The target is a DUF982 domain-containing protein from Mesorhizobium.

Target sequence: MTLARCRKVARPTGAHHGPSNLHPSSARLPPTHWFSPPVPVSGEQTGMTHMVNTVEAASEHLLQWTKRGPKWNQAVRACMAALADQATPQEVRRCFRLAAMEEGKLVGAAEKA

Starting binder: DNNSSQTKETIEILREMASVIIKRIKRLKRRGDEEAARSQRKFMLGILRRMMKRRKGDKKIQAFVKALIKKLKKAA

Predicted structure:
Amino acid sequence: MTLARCRKVARPTGAHHGPSNLHPSSARLPPTHWFSPPVPVSGEQTGMTHMVNTVEAASEHLLQWTKRGPKWNQAVRACMAALADQATPQEVRRCFRLAAMEEGKLVGAAEKA
Amino acid sequence: DNNSSQTKETIEILREMASVIIKRIKRLKRRGDEEAARSQRKFMLGILRRMMKRRKGDKKIQAFVKALIKKLKKAA
Repeated sequence: MTLARCRKVARPTGAHHGPSNLHPSSARLPPTHWFSPPVPVSGEQTGMTHMVNTVEAASEHLLQWTKRGPKWNQAVRACMAALADQATPQEVRRCFRLAAMEEGKLVGAAEKA
Repeated sequence: DNNSSQTKETIEILREMASVIIKRIKRLKRRGDEEAARSQRKFMLGILRRMMKRRKGDKKIQAFVKALIKKLKKAA
């Protein structure tokens, strides 16, 4: 499931203006590369959990992290590939989850329990 | 968050990411998907602006990110 395919459903492309497009049933900014289930990561403050479900959000978290080991490098590569439509969002999810574990930010994993 | 040891790496990643995003924006615009193109631009600008806030004391990051913001606004 690529962003281009989801966005290329023809009927709304030429006419999507007006209020009904602001909040279809999604109620969020349109994600370009989403994945499921979300990856729960802690923010800089303890007690704050971010449910990461897009390649874009994953990229943002990776840039904040400091250990930058092998799993981090793999996740950065996966994000770049996915943004170029050369990898799937699910592939990013797998790499990002491992990077979160490596950074010690993964919430609710056995490694953190 | 050792600024000097990771600043070069962060700059390289931001450079590569911006290149990928600019190409993606151009592709989306060619396909007529202006909303997705705007969303991708907003995403990249958001990363850059938050990086400036997080790294206020890093002159290399500040200079690079400011230049990249200008490039992103002009190229896309």

All structures and binding outcomes here are computed predictions, not measurements.

Status of glutamate 35 to valine: predicted affinity about the same as the parent's, here the starting binder. Neither side chain makes steady contact with the target from this second-helix position, which probably explains the indifference. The parent stays.

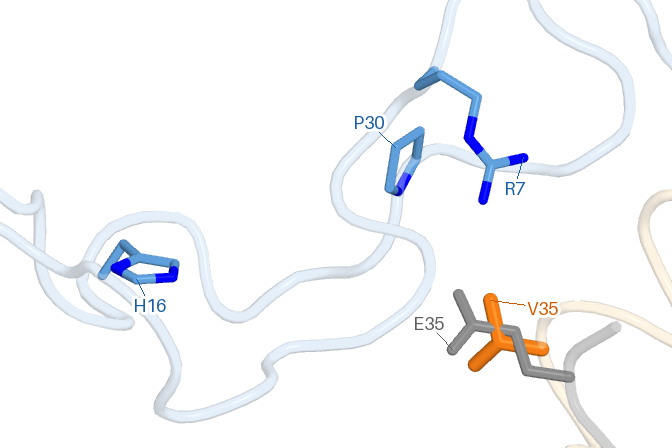
Glutamate 35 to valine near target Arg7, His16 and Pro30, with the old side chain gray, the new orange and the target blue. The close-ups each come from a single predicted structure, whose polar contacts are dashed; the description keeps to bonds found in a majority of the models.

Looking at arginine 27 to asparagine with alanine 36 to lysine, the computed binding verdict is neutral. The first helix loses its salt bridge from position 27 to target Asp85, binder Arg24 leaves target His33, and Lys36 finds no steady partner. Those contacts appear dispensable here, but neither mutation is kept.

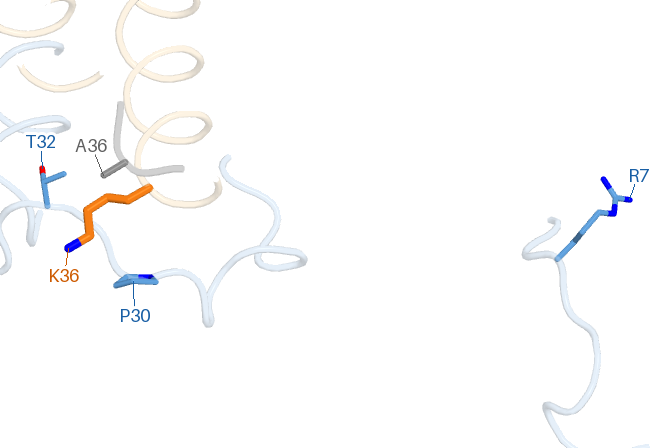
Alanine 36 to lysine near target Arg7, Pro30 and Thr32.

The mutant serine 39 to tyrosine is predicted to preserve binding. On the second helix, serine only grazes target Thr32, whereas the larger ring rests against it. The added loop contact brings no clear benefit, and the parent stands.

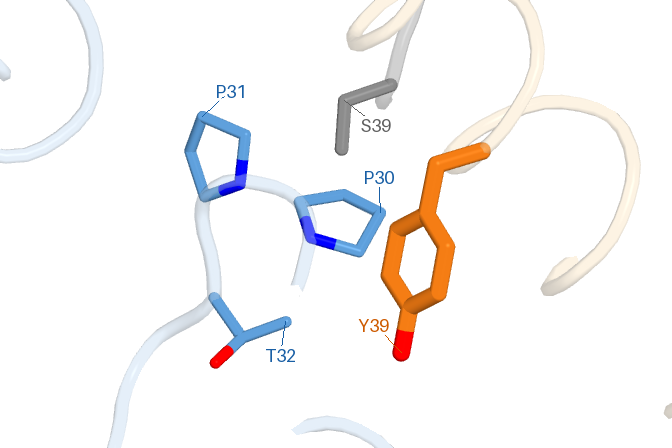
Serine 39 to tyrosine beside target Pro30, Pro31 and Thr32.

Judged against the parent, glutamate 9 to leucine confers diminished predicted binding. This first-helix position still touches target Trp72 but loses its salt bridge to Arg68. Farther along, binder Arg24 and Arg27 release target His33 and Asp85, so the cost may not be purely local.

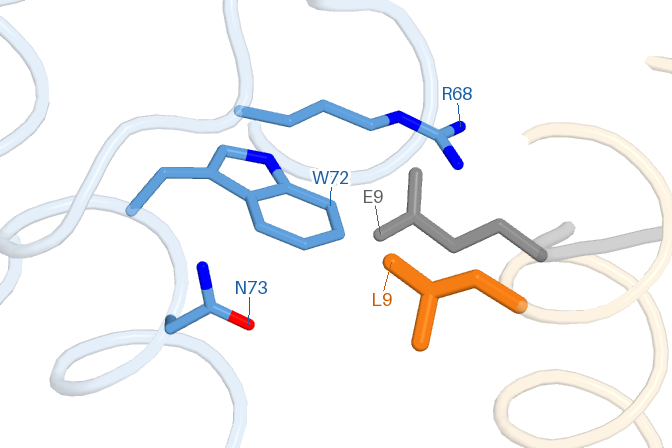
Glutamate 9 to leucine near target Arg68, Trp72 and Asn73.

Applied together, methionine 17 to histidine and phenylalanine 43 to tyrosine are predicted to be detrimental. On the first helix, His17 keeps target Met80 but trades Leu63 for Leu83; on the second, Tyr43 still lies against target Glu56. The binder also shifts position. Added polarity may suit the hydrophobic patch poorly, though neither mutation can be blamed individually.

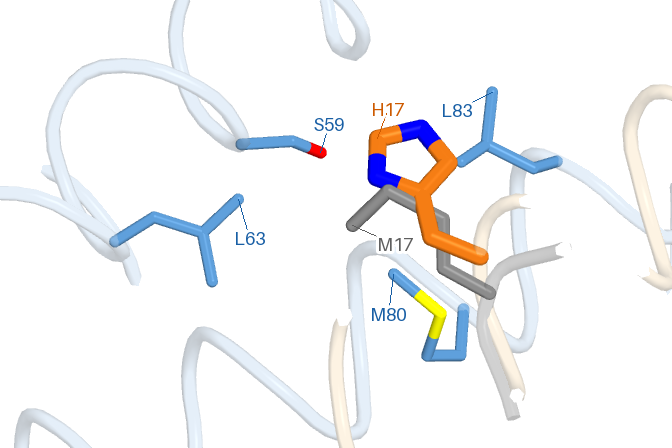
Methionine 17 to histidine among target Ser59, Leu63, Met80 and Leu83.

If I had to sum up glutamine 6 to isoleucine with serine 39 to histidine in a predicted word, it'd be better. Early in the first helix, Ile6 gives up a hydrogen bond to the target Thr66 backbone and nestles against Thr66 and Arg68. His39 reaches target Pro31, touching it and hydrogen bonding to its backbone. Either closer loop fit could be responsible. This mutant becomes the parent.

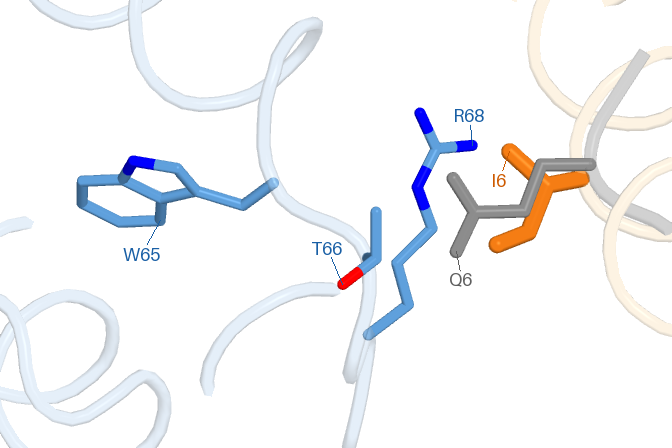
Glutamine 6 to isoleucine beside target Trp65, Thr66 and Arg68.

Status of phenylalanine 43 to histidine: computed affinity retained. The smaller ring keeps target Glu56 but loses Leu83, which phenylalanine touches in this parent. Binder Ile47 picks up Glu56 and Arg24 regains target His33, perhaps compensating. The parent is unchanged.

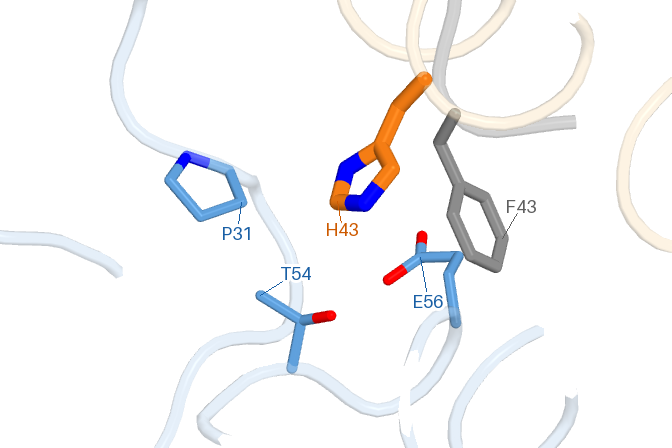
Phenylalanine 43 to histidine near target Pro31, Thr54 and Glu56, with the old binder laid onto the new pose.

Looking at phenylalanine 43 to valine with arginine 54 to threonine, the predicted verdict is strongly unfavorable. Val43 keeps target Glu56 and loses Leu83. Late in the second helix, Thr54 still meets target Gln64 but cannot form arginine's salt bridge to Glu44, and the bridge from binder Arg27 to target Asp85 also goes. Lost bulk and charge may both matter; this mutant cannot separate them.

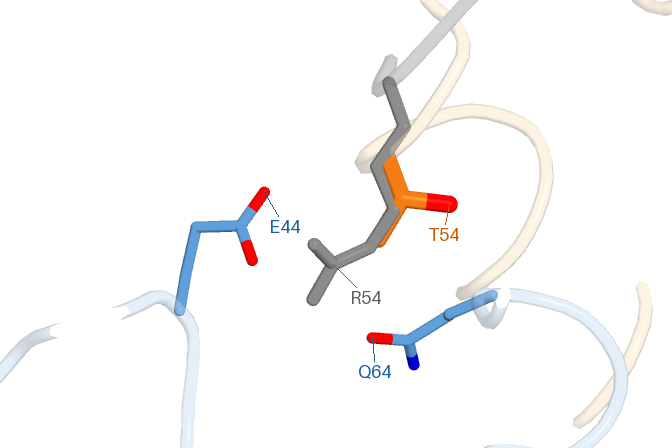
Arginine 54 to threonine beside target Glu44 and Gln64.

The mutant isoleucine 47 to leucine shows enhanced binding in the model. In this parent, the second-helix isoleucine touches only target Glu60, while leucine also reaches Leu63. Branching one carbon farther from the backbone plausibly gives a better hydrophobic fit at the same size. Leu47 joins Ile6 and His39 in the new parent.

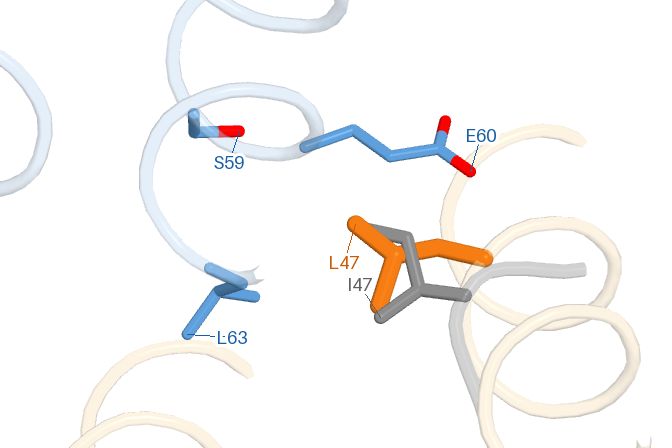
Isoleucine 47 to leucine beside target Ser59, Glu60 and Leu63.

Judged against this parent, isoleucine 13 to phenylalanine confers little change in predicted binding. The first-helix ring keeps target Leu63, Trp72 and Val76 and adds Leu62 and Met80, while binder Glu9 slips off Trp72. The patch seems to accommodate extra bulk without rewarding it, so Ile13 stays.

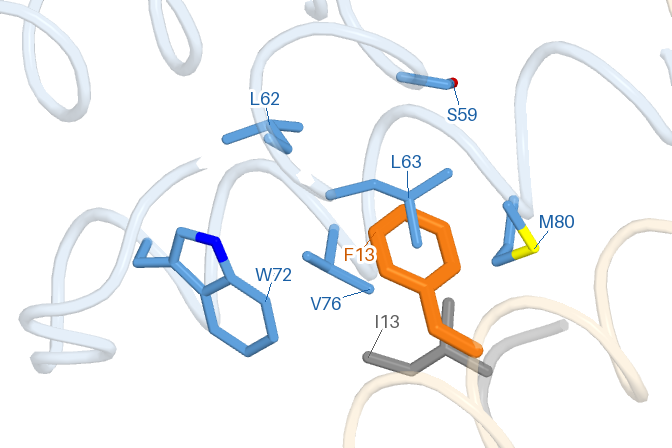
Isoleucine 13 to phenylalanine among target Leu62, Leu63, Trp72, Val76 and Met80.

Applied to this binder, leucine 47 to lysine is predicted to be highly detrimental. Lysine keeps target Glu60 and hydrogen bonds to Ser59 and its backbone, but loses Leu63. The new bonds probably cannot repay placing a charge where a hydrophobic side chain fits.

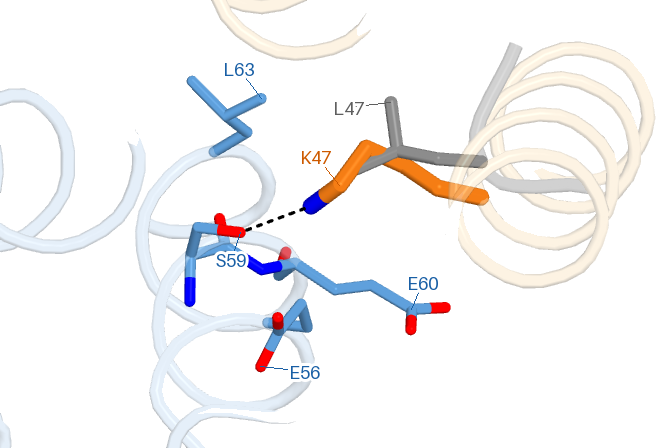
Leucine 47 to lysine near target Glu56, Ser59, Glu60 and Leu63.

Summed up briefly, glutamate 9 to arginine is predicted to be much worse. A hydrogen bond to target Asn73 replaces both the Arg68 salt bridge and the Trp72 contact. Reversing the charge near Arg68 likely adds repulsion to those losses.

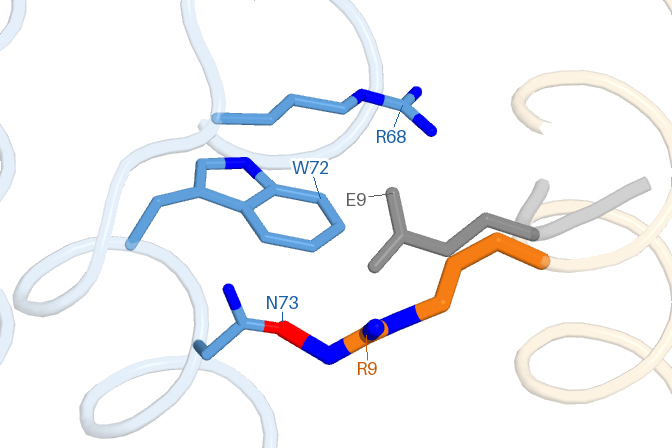
Glutamate 9 to arginine near target Arg68, Trp72 and Asn73.

Status of glutamine 40 to isoleucine: predicted affinity diminished. Glutamine hydrogen bonds from the second helix to target Glu56. Isoleucine has no side-chain donor and finds no lasting contact, suggesting that this position needs a polar group with some reach.

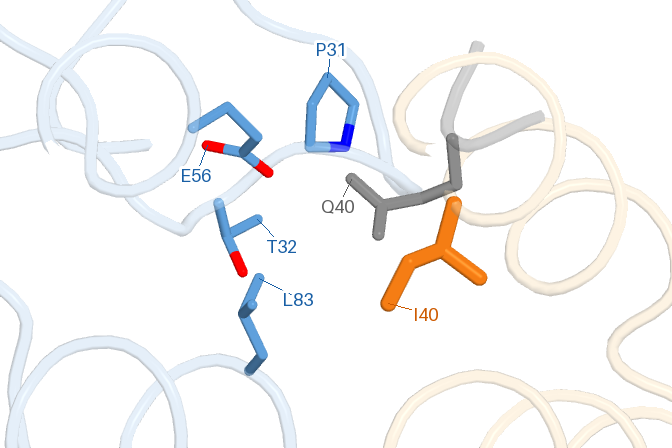
Glutamine 40 to isoleucine near target Pro31, Thr32, Glu56 and Leu83.

Looking at valine 20 to glycine with glutamate 35 to arginine, the modelled verdict is very unfavorable. Gly20 abandons target Leu83 and Ala84 and may loosen the first helix. Arg35 settles against target Arg28, bringing like charges together, and binder Gln40 loses its bond to target Glu56. The missing valine is a plausible cause, though the two mutations are confounded.

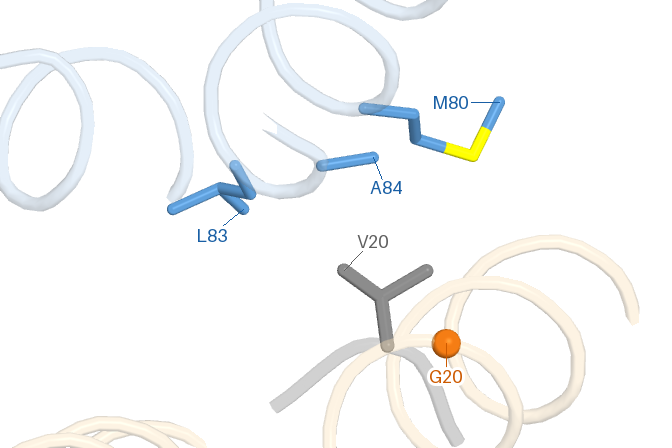
Valine 20 to glycine beside target Met80, Leu83 and Ala84.

The double mutant glutamate 9 to aspartate and arginine 27 to tyrosine has diminished predicted binding. The shorter Asp9 only brushes target Arg68 and leaves Trp72, while Tyr27 loses the bridge to target Asp85. A new hydrogen bond from the binder Ile6 backbone to Arg68 apparently falls short of compensating, and each mutation's share is unknown.

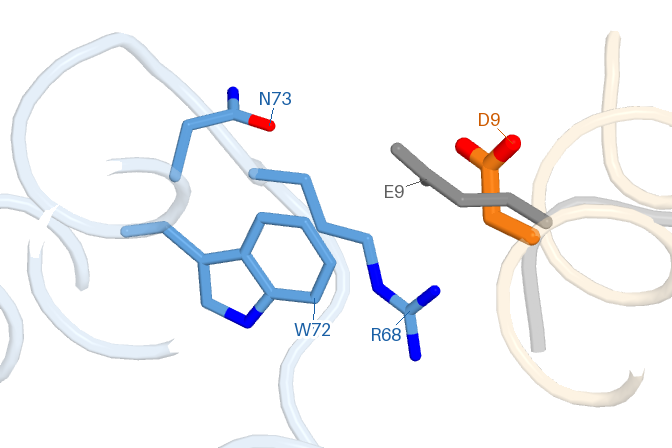
Glutamate 9 to aspartate near target Arg68, Trp72 and Asn73.

Judged against the parent, glutamate 9 to glycine confers no clear change in computed binding. The target Arg68 salt bridge and Trp72 contact vanish, as does the bridge from binder Arg54 to target Glu44. The Ile6 backbone bonds to Arg68, but it also does so in the aspartate mutant, so the contacts do not fully explain this tolerance. Glu9 stays, although its salt bridge looks nonessential.

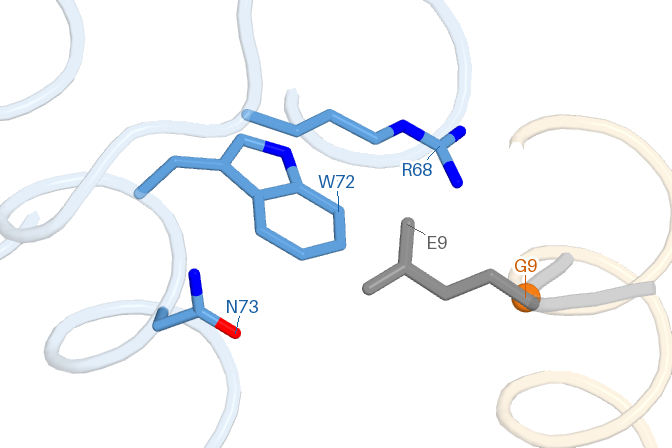
Glutamate 9 to glycine near target Arg68, Trp72 and Asn73.

Applied alone, valine 20 to aspartate is predicted to be severely detrimental. Aspartate loses target Leu83 and Ala84 and only skims Met80. A carboxylate is costly to shield from water, and this single mutation supports the inference that position 20 needs a hydrophobic side chain.

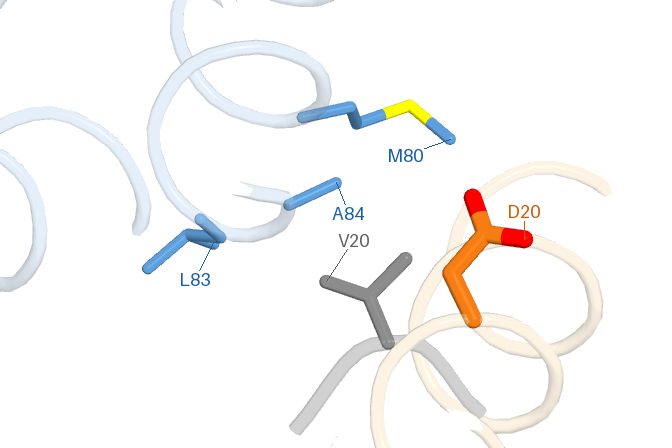
Valine 20 to aspartate beside target Met80, Leu83 and Ala84.

If I had one word for the prediction on methionine 17 to tyrosine, it'd be worse. Tyrosine keeps target Met80, adds Leu83 and Ser59, and hydrogen bonds to the serine. These gains do not explain the decline; a rigid, partly polar ring may fit less comfortably than flexible methionine, which would also agree with the histidine mutant.

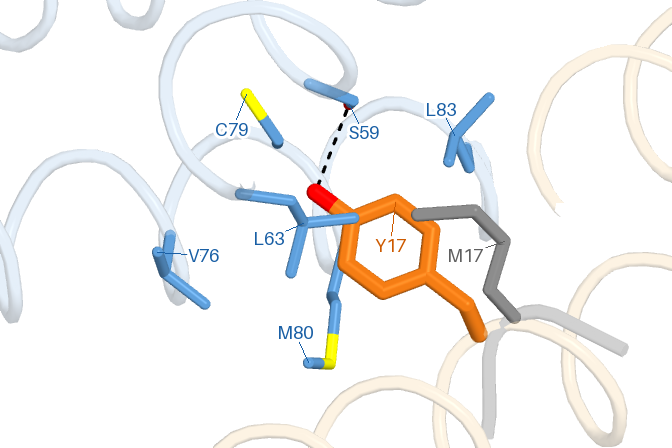
Methionine 17 to tyrosine among target Ser59, Leu63, Met80 and Leu83.

The best design carries glutamine 6 to isoleucine, serine 39 to histidine and isoleucine 47 to leucine. It is predicted to bind far better than the starting binder, with a confidently modelled interface.

Final binder: DNNSSITKETIEILREMASVIIKRIKRLKRRGDEEAARHQRKFMLGLLRRMMKRRKGDKKIQAFVKALIKKLKKAA

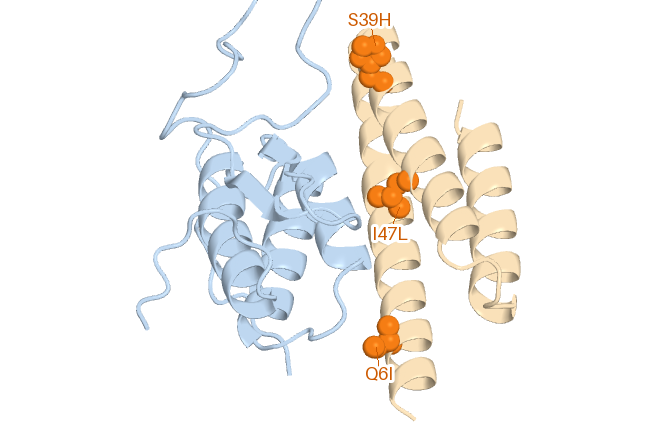
The final complex, with the target pale blue, the binder pale orange and the changed side chains as orange spheres.

The predictions favor a hydrophobic center against target Leu63, Trp72, Val76, Met80, Leu83 and Ala84. On the binder, that means isoleucine or phenylalanine at 13, methionine at 17, valine at 20 and leucine at 47. Around it, they favor Gln40 as a hydrogen-bond donor to target Glu56, and the pair Ile6 and His39 against the loops at target Thr66 and Pro31. Phenylalanine or histidine serves at 43. Binder Arg50 and Arg54 complement target Glu60 and Glu44, though neither is tested alone, and position 9 accepts glutamate or glycine.

The predictions argue against aspartate at binder position 20, lysine at 47, arginine or leucine at 9, isoleucine at 40, tyrosine at 17, and shrinking 43 and 54 together. Extra contacts alone do not earn better predicted binding, particularly when they bring polar groups into the hydrophobic center.